# A helical minibinder on translation initiation factor IF-3

The binder covers a patch of translation initiation factor IF-3, from a Planctomycetota bacterium, where loops meet a long helix. The patch mixes small and nonpolar side chains with glutamines and charges of both signs, and the binder's second and third helices lie across it.

Target sequence: MTQTYRVNRQIRVPEVRLIDHEGNQIGVVTIEDARRRADDANLDLVEVSPNVDPPVCRILDFGKFKYEQRKKEKGGAAKKHASQVKELRVRPAIGDHDLEYRIQQGRGFLSEGYKVQVVCVFKGRQMAHPQLGRQVIMEVVEKLSDICKVDGSPKLMGNRMTTLLVRK

Starting binder: SEDEEIARALMEEAKAIAEKMMAAESAEEGKKYLKELYNVYKRLEEIFDDSDEVEEVGEELMKEFSALYEEGFEKLEELRAQ

All structures and outcomes here are model predictions, and none has been checked by experiment.

## The third helix and the central patch

The opening round makes Glu45Asp + Phe48Met + Tyr69His + Phe73Met in the binder. On the second helix, Glu45 touches the target's Ala93 and pairs with its Arg125, against which Phe48 rests. On the third, Tyr69 meets the target's Gln131, Leu132 and Gln135, and Phe73 its Arg134.

Predicted binding is stronger, and all four mutations carry forward. Asp45 keeps the salt bridge and adds a backbone hydrogen bond with Arg125, where Met48 also lies. His69 retains the hydrogen bond to Gln135, and Met73 reaches the target's Met138. Smaller side chains may let the helices settle closer, but no one mutation can be credited.

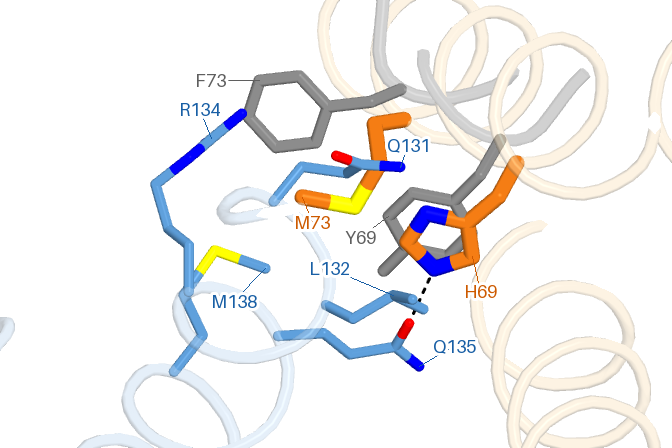
Tyr69His + Phe73Met near Gln131, Leu132, Arg134, Gln135 and Met138, with old side chains gray, new ones orange and target residues blue. Dashes in these pictures mark polar contacts in a single prediction; the text counts only contacts that most of the models share.

Next comes Tyr38Met + Asp45Gln. The binder's Tyr38, on the second helix, hydrogen-bonds to the backbone of the target's Pro92 and leans on Pro92, Gln135 and Val136, while Asp45 holds Arg125. The variant is far inferior by the score, with no reliable placement on the target. Losing either the hydrogen bond or the charge could be responsible.

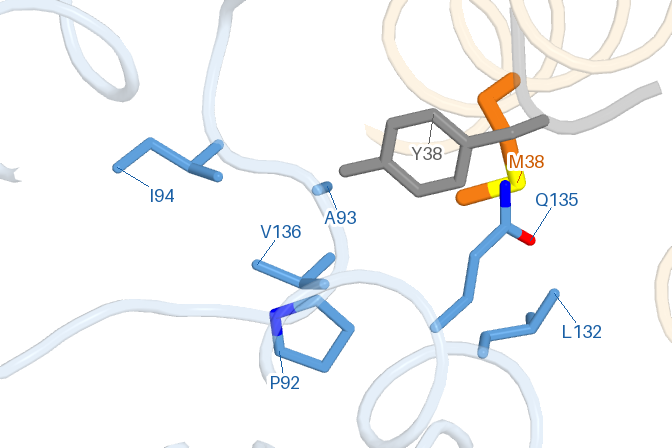
Tyr38Met among the target's Pro92, Ala93, Ile94, Leu132, Gln135 and Val136.

In Lys42Pro + Asp45Asn + Glu70Asp, the binder's Lys42 starts out against the target's Ala93 and paired with its Asp96. Asp45 pairs with Arg125, and Glu70 grazes the target's Gln131. Predicted binding is much weaker, and the binder's position becomes uncertain. Proline probably disrupts the second helix, and the salt-bridging charges at 42 and 45 disappear too.

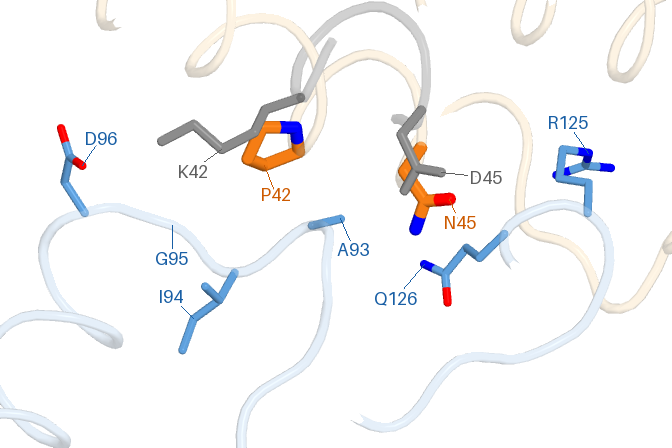
Lys42Pro + Asp45Asn beside the target's Ala93 to Asp96, Arg125 and Gln126.

Tyr38Met is then tried alone, replacing the ring that bonds to the target's Pro92 backbone. It is superior by the score and is kept. Met38 lies against the target's Leu132 and Gln135, the binder's Phe65 touches Leu132, and Asp45 gains a hydrogen bond to the target's Gln126, though some contacts with Gln131 and Gln135 lapse. A flexible nonpolar chain apparently suits this spot, which points to Asp45Gln as the trouble in the earlier pair.

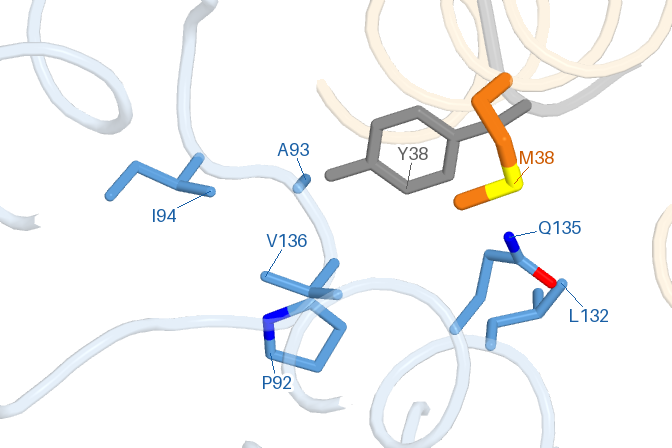
Tyr38Met with the target's Pro92, Ala93, Ile94, Leu132, Gln135 and Val136.

## The charged loops and His129

Leu34Val + Asp45Glu + Asp49Glu + Ser66Asn alters both contact helices. The binder's Leu34 touches the target's Gln135, Asp45 and Asp49 pair with its Lys123 and Arg125, and Ser66 hydrogen-bonds to its His129 and Gln131. Predicted binding is far weaker, without a dependable arrangement. Charge is conserved, so shape may be at fault, although glutamate at 45 does form a salt bridge in the starting design.

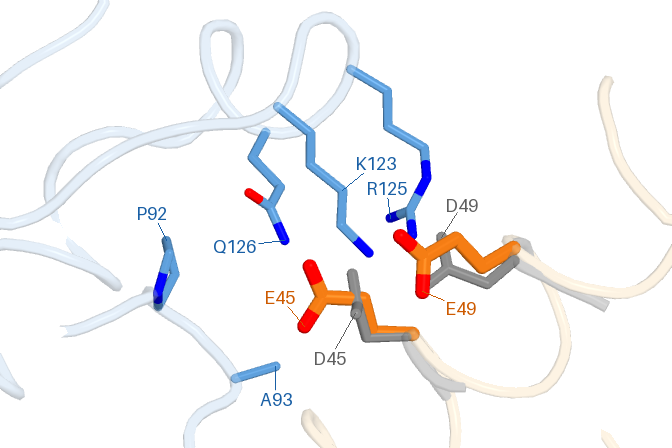
Asp45Glu + Asp49Glu, laid onto the earlier pose, near the target's Ala93, Lys123, Arg125 and Gln126.

The following round makes Lys42Glu + Met62Arg + Ser66Ala. The binder's Lys42 contacts the target's Ala93 and Ile94 and pairs with its Asp96, while Met62 and Ser66 meet its His129. This design is greatly inferior by the score and cannot be placed with confidence. Glutamate would plausibly repel Asp96, but arginine also replaces a nonpolar contact, and alanine lacks serine's hydrogen-bonding hydroxyl.

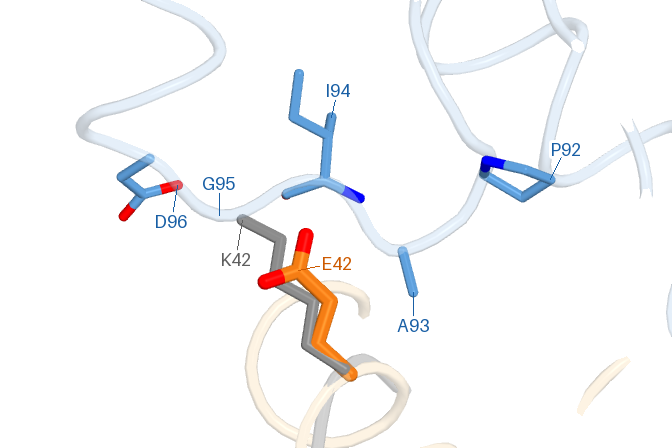
Lys42Glu, laid onto the earlier pose, beside the target's Pro92 to Asp96.

Ala7Met + Lys42Arg changes a first-helix residue with no lasting target contact, along with the lysine that faces the target's Asp96. Predicted binding is stronger, making this the best design so far. Met7 stays clear of the target, and Arg42 lies along its Ala93 and Gly95. The contacts do not explain the gain: the salt bridge to Asp96 is absent here, as is one from the binder's Lys35 to the target's Glu139.

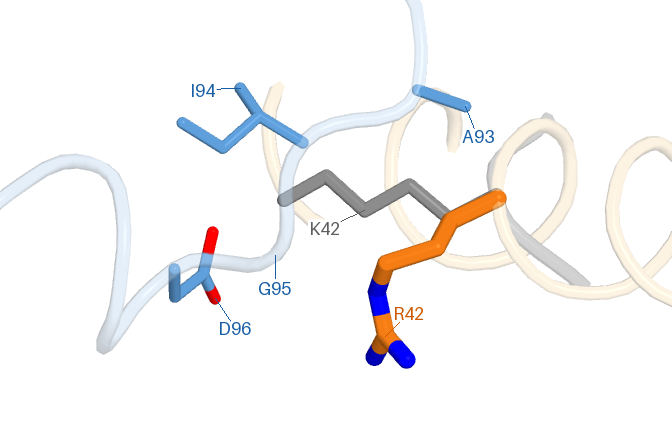
Lys42Arg beside the target's Ala93, Ile94, Gly95 and Asp96.

Met62Leu replaces the third-helix side chain resting on the target's His129. The result is inferior by the score, so methionine stays. Leucine still touches His129, and its shorter, branched shape may simply fit the ring less well.

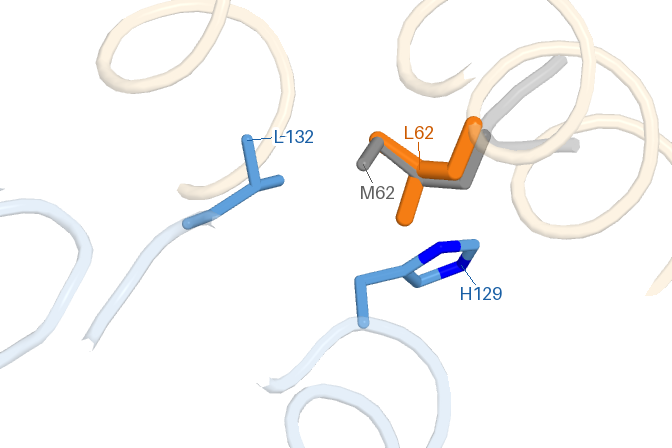
Met62Leu near the target's His129 and Leu132.

## The acidic rim

Lys31Asn changes a second-helix residue that forms a salt bridge with the target's Glu142. Predicted binding is about the same, and Lys31 is retained. Asn31 makes no persistent contact, and the binder's Lys35 now lies near the target's like-charged Lys143. The lost pair seems to contribute little, as is common where water competes for exposed charges.

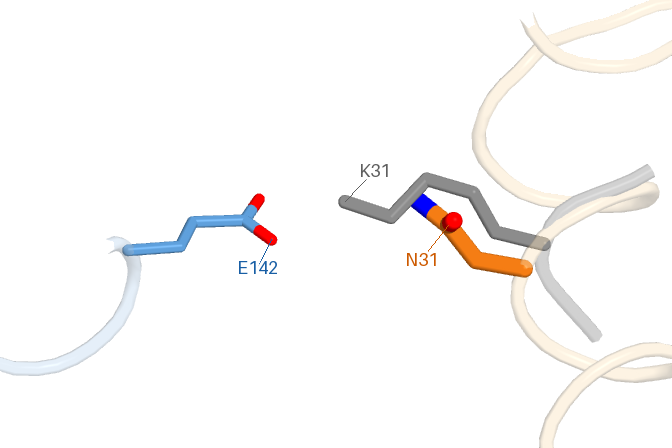
Lys31Asn near the target's Glu142.

## Around the target's Arg125

Leu34Tyr + Asp45Lys + Asp49Ser + Met62Phe replaces the binder's aspartates facing Arg125, plus its residues touching the target's Gln135 and His129. Predicted binding is much weaker, and no trustworthy complex emerges. Removing the acids from a basic loop is a likely cause, though the new aromatic rings may also crowd the interface.

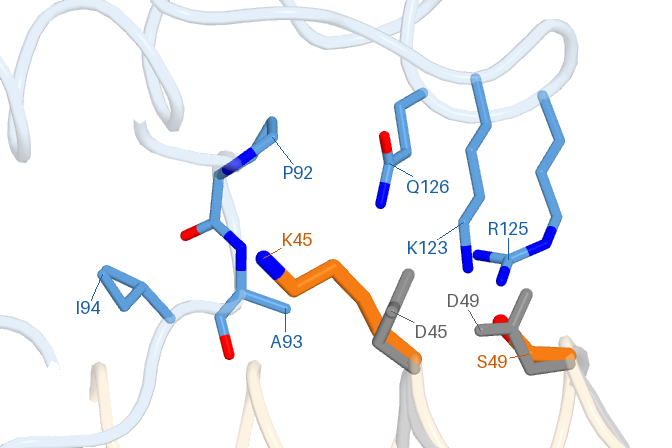
Asp45Lys + Asp49Ser, laid onto the earlier pose, near the target's Ala93, Lys123, Arg125 and Gln126.

Asp45Lys by itself changes the residue that touches the target's Ala93, pairs with Arg125 and hydrogen-bonds to Gln126. It is far inferior by the score, again lacking a settled position. This reversal alone does great damage, presumably by setting a long, positive side chain against Arg125.

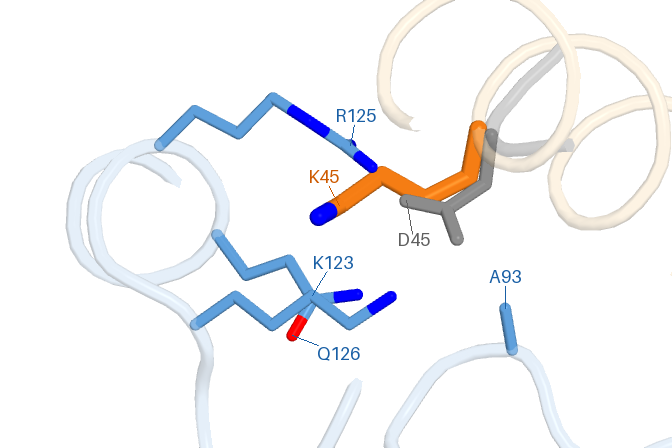
Asp45Lys, laid onto the earlier pose, with the target's Ala93, Lys123, Arg125 and Gln126.

Asp45Asn swaps the same Arg125-paired carboxylate for an amide of similar size. Predicted binding is weaker, and aspartate remains. Asn45 still touches the target's Ala93 and hydrogen-bonds to Arg125 and Gln126, but forms no salt bridge. A short polar group appears sufficient to hold the arrangement, with negative charge adding to it.

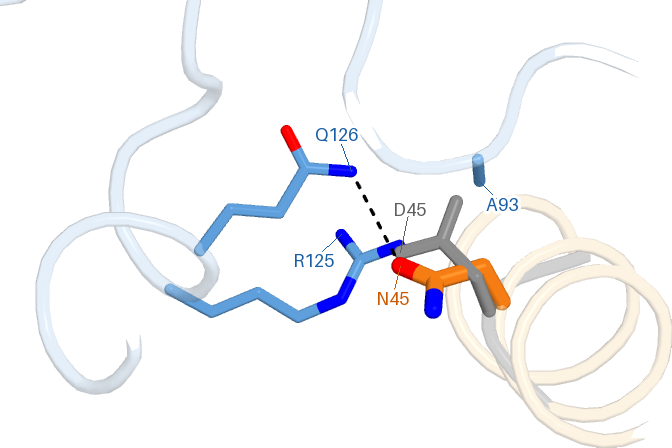
Asp45Asn with the target's Ala93, Arg125 and Gln126.

Another round makes Tyr41Met + Asp45Tyr + Met62Ser. The binder's Tyr41 spans the target's Pro92, Ala93 and Leu132, Asp45 engages Arg125, and Met62 covers His129. The variant is much inferior by the score, and its docking is uncertain. A bulky neutral ring at 45 probably fits badly, although lost packing at 41 and 62 could matter as well.

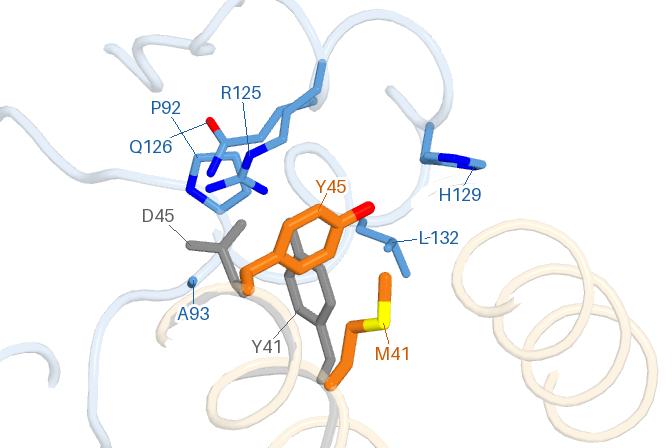
Asp45Tyr + Tyr41Met, laid onto the earlier pose, near the target's Pro92, Ala93, Arg125, His129 and Leu132.

## The long target helix and its margins

Met21Ala + Glu46Lys + Glu70Ser changes a residue on each binder helix, none in regular contact with the target. Predicted binding is stronger, and all three mutations are adopted. Only Ser70 reaches the target, brushing Gln131. The binder's Lys35 regains the target's Glu139 while lying near Lys143, Ser66 settles against His129, and Leu34 loosens from Gln135. The benefit may be indirect, through helix packing or overall charge.

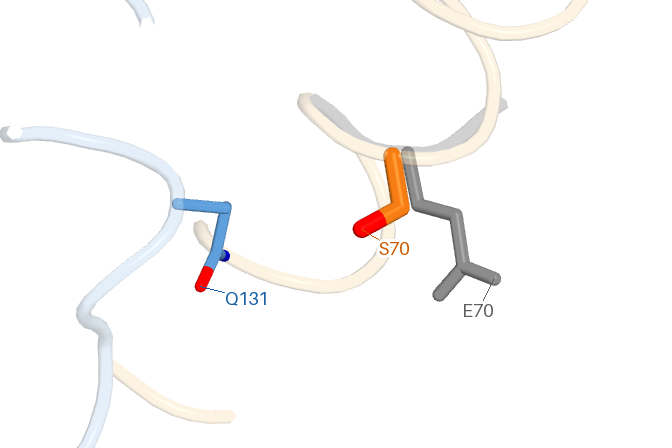
Glu70Ser near the target's Gln131.

Asp49Thr + His69Lys follows. The binder's Asp49 pairs with the target's Lys123 and Arg125, while His69 lies on its Leu132 and Gln135 and hydrogen-bonds to the latter. Predicted binding is far weaker, with no credible placement. Threonine cannot form salt bridges, and lysine may dislike the partly nonpolar site, so either could be to blame.

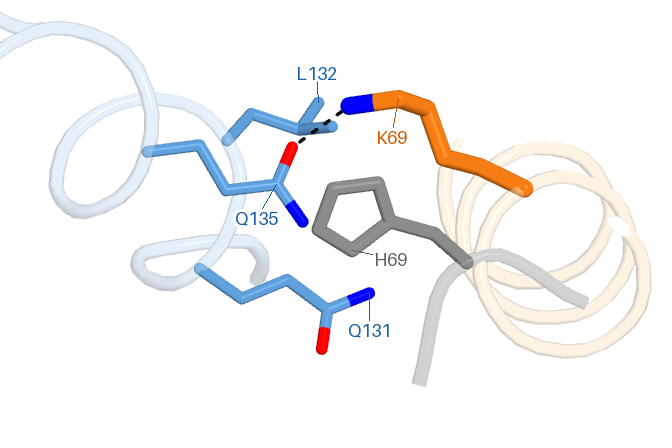
His69Lys by the target's Gln131, Leu132 and Gln135.

Leu34Phe + Lys63Leu + Ser70Glu replaces binder residues that only skim the target's Gln135, His129 and Gln131, respectively. The design is far inferior by the score. Phe34 and Leu63 touch just as lightly, Glu70 loses touch, and the Lys35 salt bridge and Ser66 packing disappear. These modest shifts do not readily explain so large a drop.

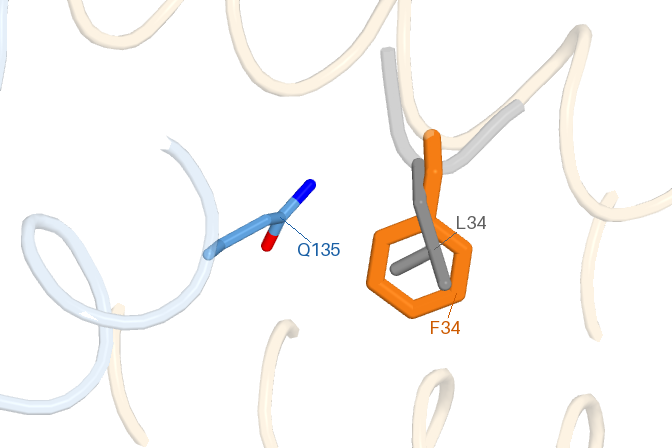
Leu34Phe beside the target's Gln135.

Lys31Asn returns on the updated design, where the lysine still pairs with the target's Glu142. The two designs are level by the score, and lysine stays. Asn31 makes only glancing contact with Glu142, again suggesting that this salt bridge is dispensable.

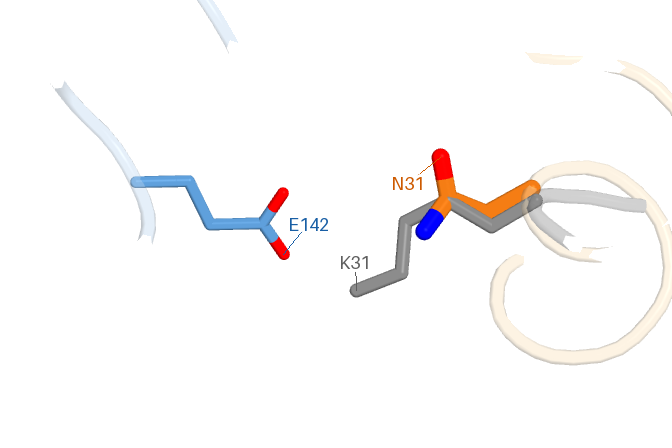
Lys31Asn and the target's Glu142.

In Lys35Phe + Met48Glu + Phe65Glu, the binder gives up Lys35, paired with the target's Glu139, and the nonpolar side chains against its Arg125 and Leu132. Predicted binding is much weaker, and the complex is poorly defined. Glutamate beside Leu132 would plausibly be costly to shield from water, but the three effects cannot be separated.

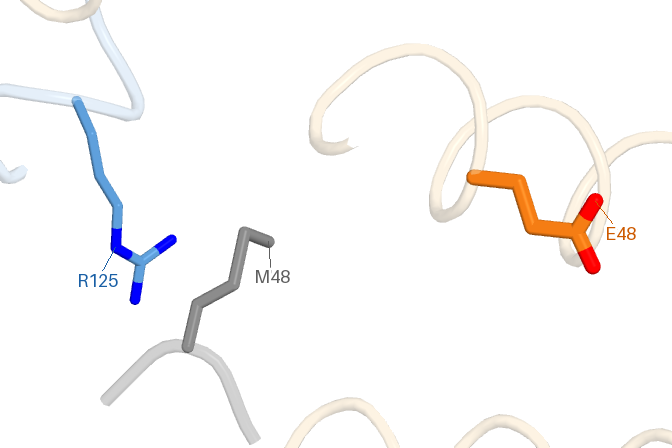
Met48Glu, laid onto the earlier pose, beside the target's Arg125.

## The interface as a whole

The best design overall is the one completed by Met21Ala + Glu46Lys + Glu70Ser. It is far superior to the start by the score, and its interface is confidently predicted. In this model the binder's Arg42 does pair with the target's Asp96, and Arg80 with its Glu142.

Final binder: SEDEEIMRALMEEAKAIAEKAMAAESAEEGKKYLKELMNVYRRLDKIMDDSDEVEEVGEELMKEFSALHSEGMEKLEELRAQ

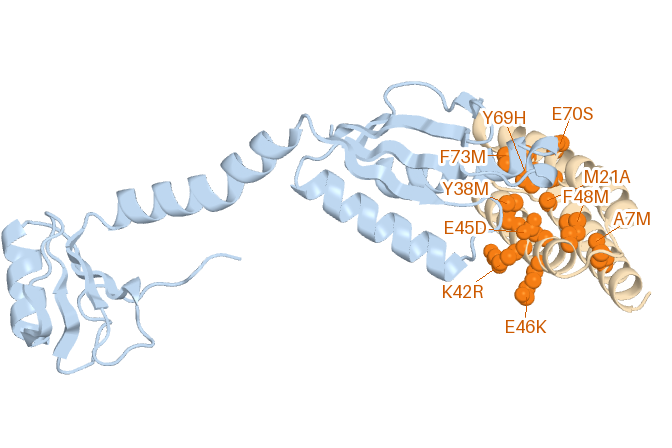
The final complex, with the target pale blue, the binder pale orange and side chains that differ from the start as orange spheres.

The predictions favor, most clearly, a short acid at binder position 45, facing the target's Arg125 and Gln126. Asparagine is poorer there and lysine far poorer, and every variant with glutamine or tyrosine fares badly. The binder's Asp49 adds negative charge beside the target's Lys123 and Arg125, while Arg42 offers positive charge to its Asp96, though neither is tested alone.

Between these charges, the models favor nonpolar packing: methionine over tyrosine at binder position 38, against the target's Leu132 and Gln135, and methionine over leucine at 62, against its His129. With less direct evidence, they support the binder's Tyr41 and Phe65 around Leu132, Met48 along Arg125, and Ser66 and His69 as hydrogen-bond partners for His129, Gln131 and Gln135. The binder's Lys31, at the rim, matters little.

Above all, the predictions argue against positive charge at binder position 45. Judging from combined mutations, they also disfavor proline or an acid at 42, loss of the acid at 49, and new charges in the nonpolar center.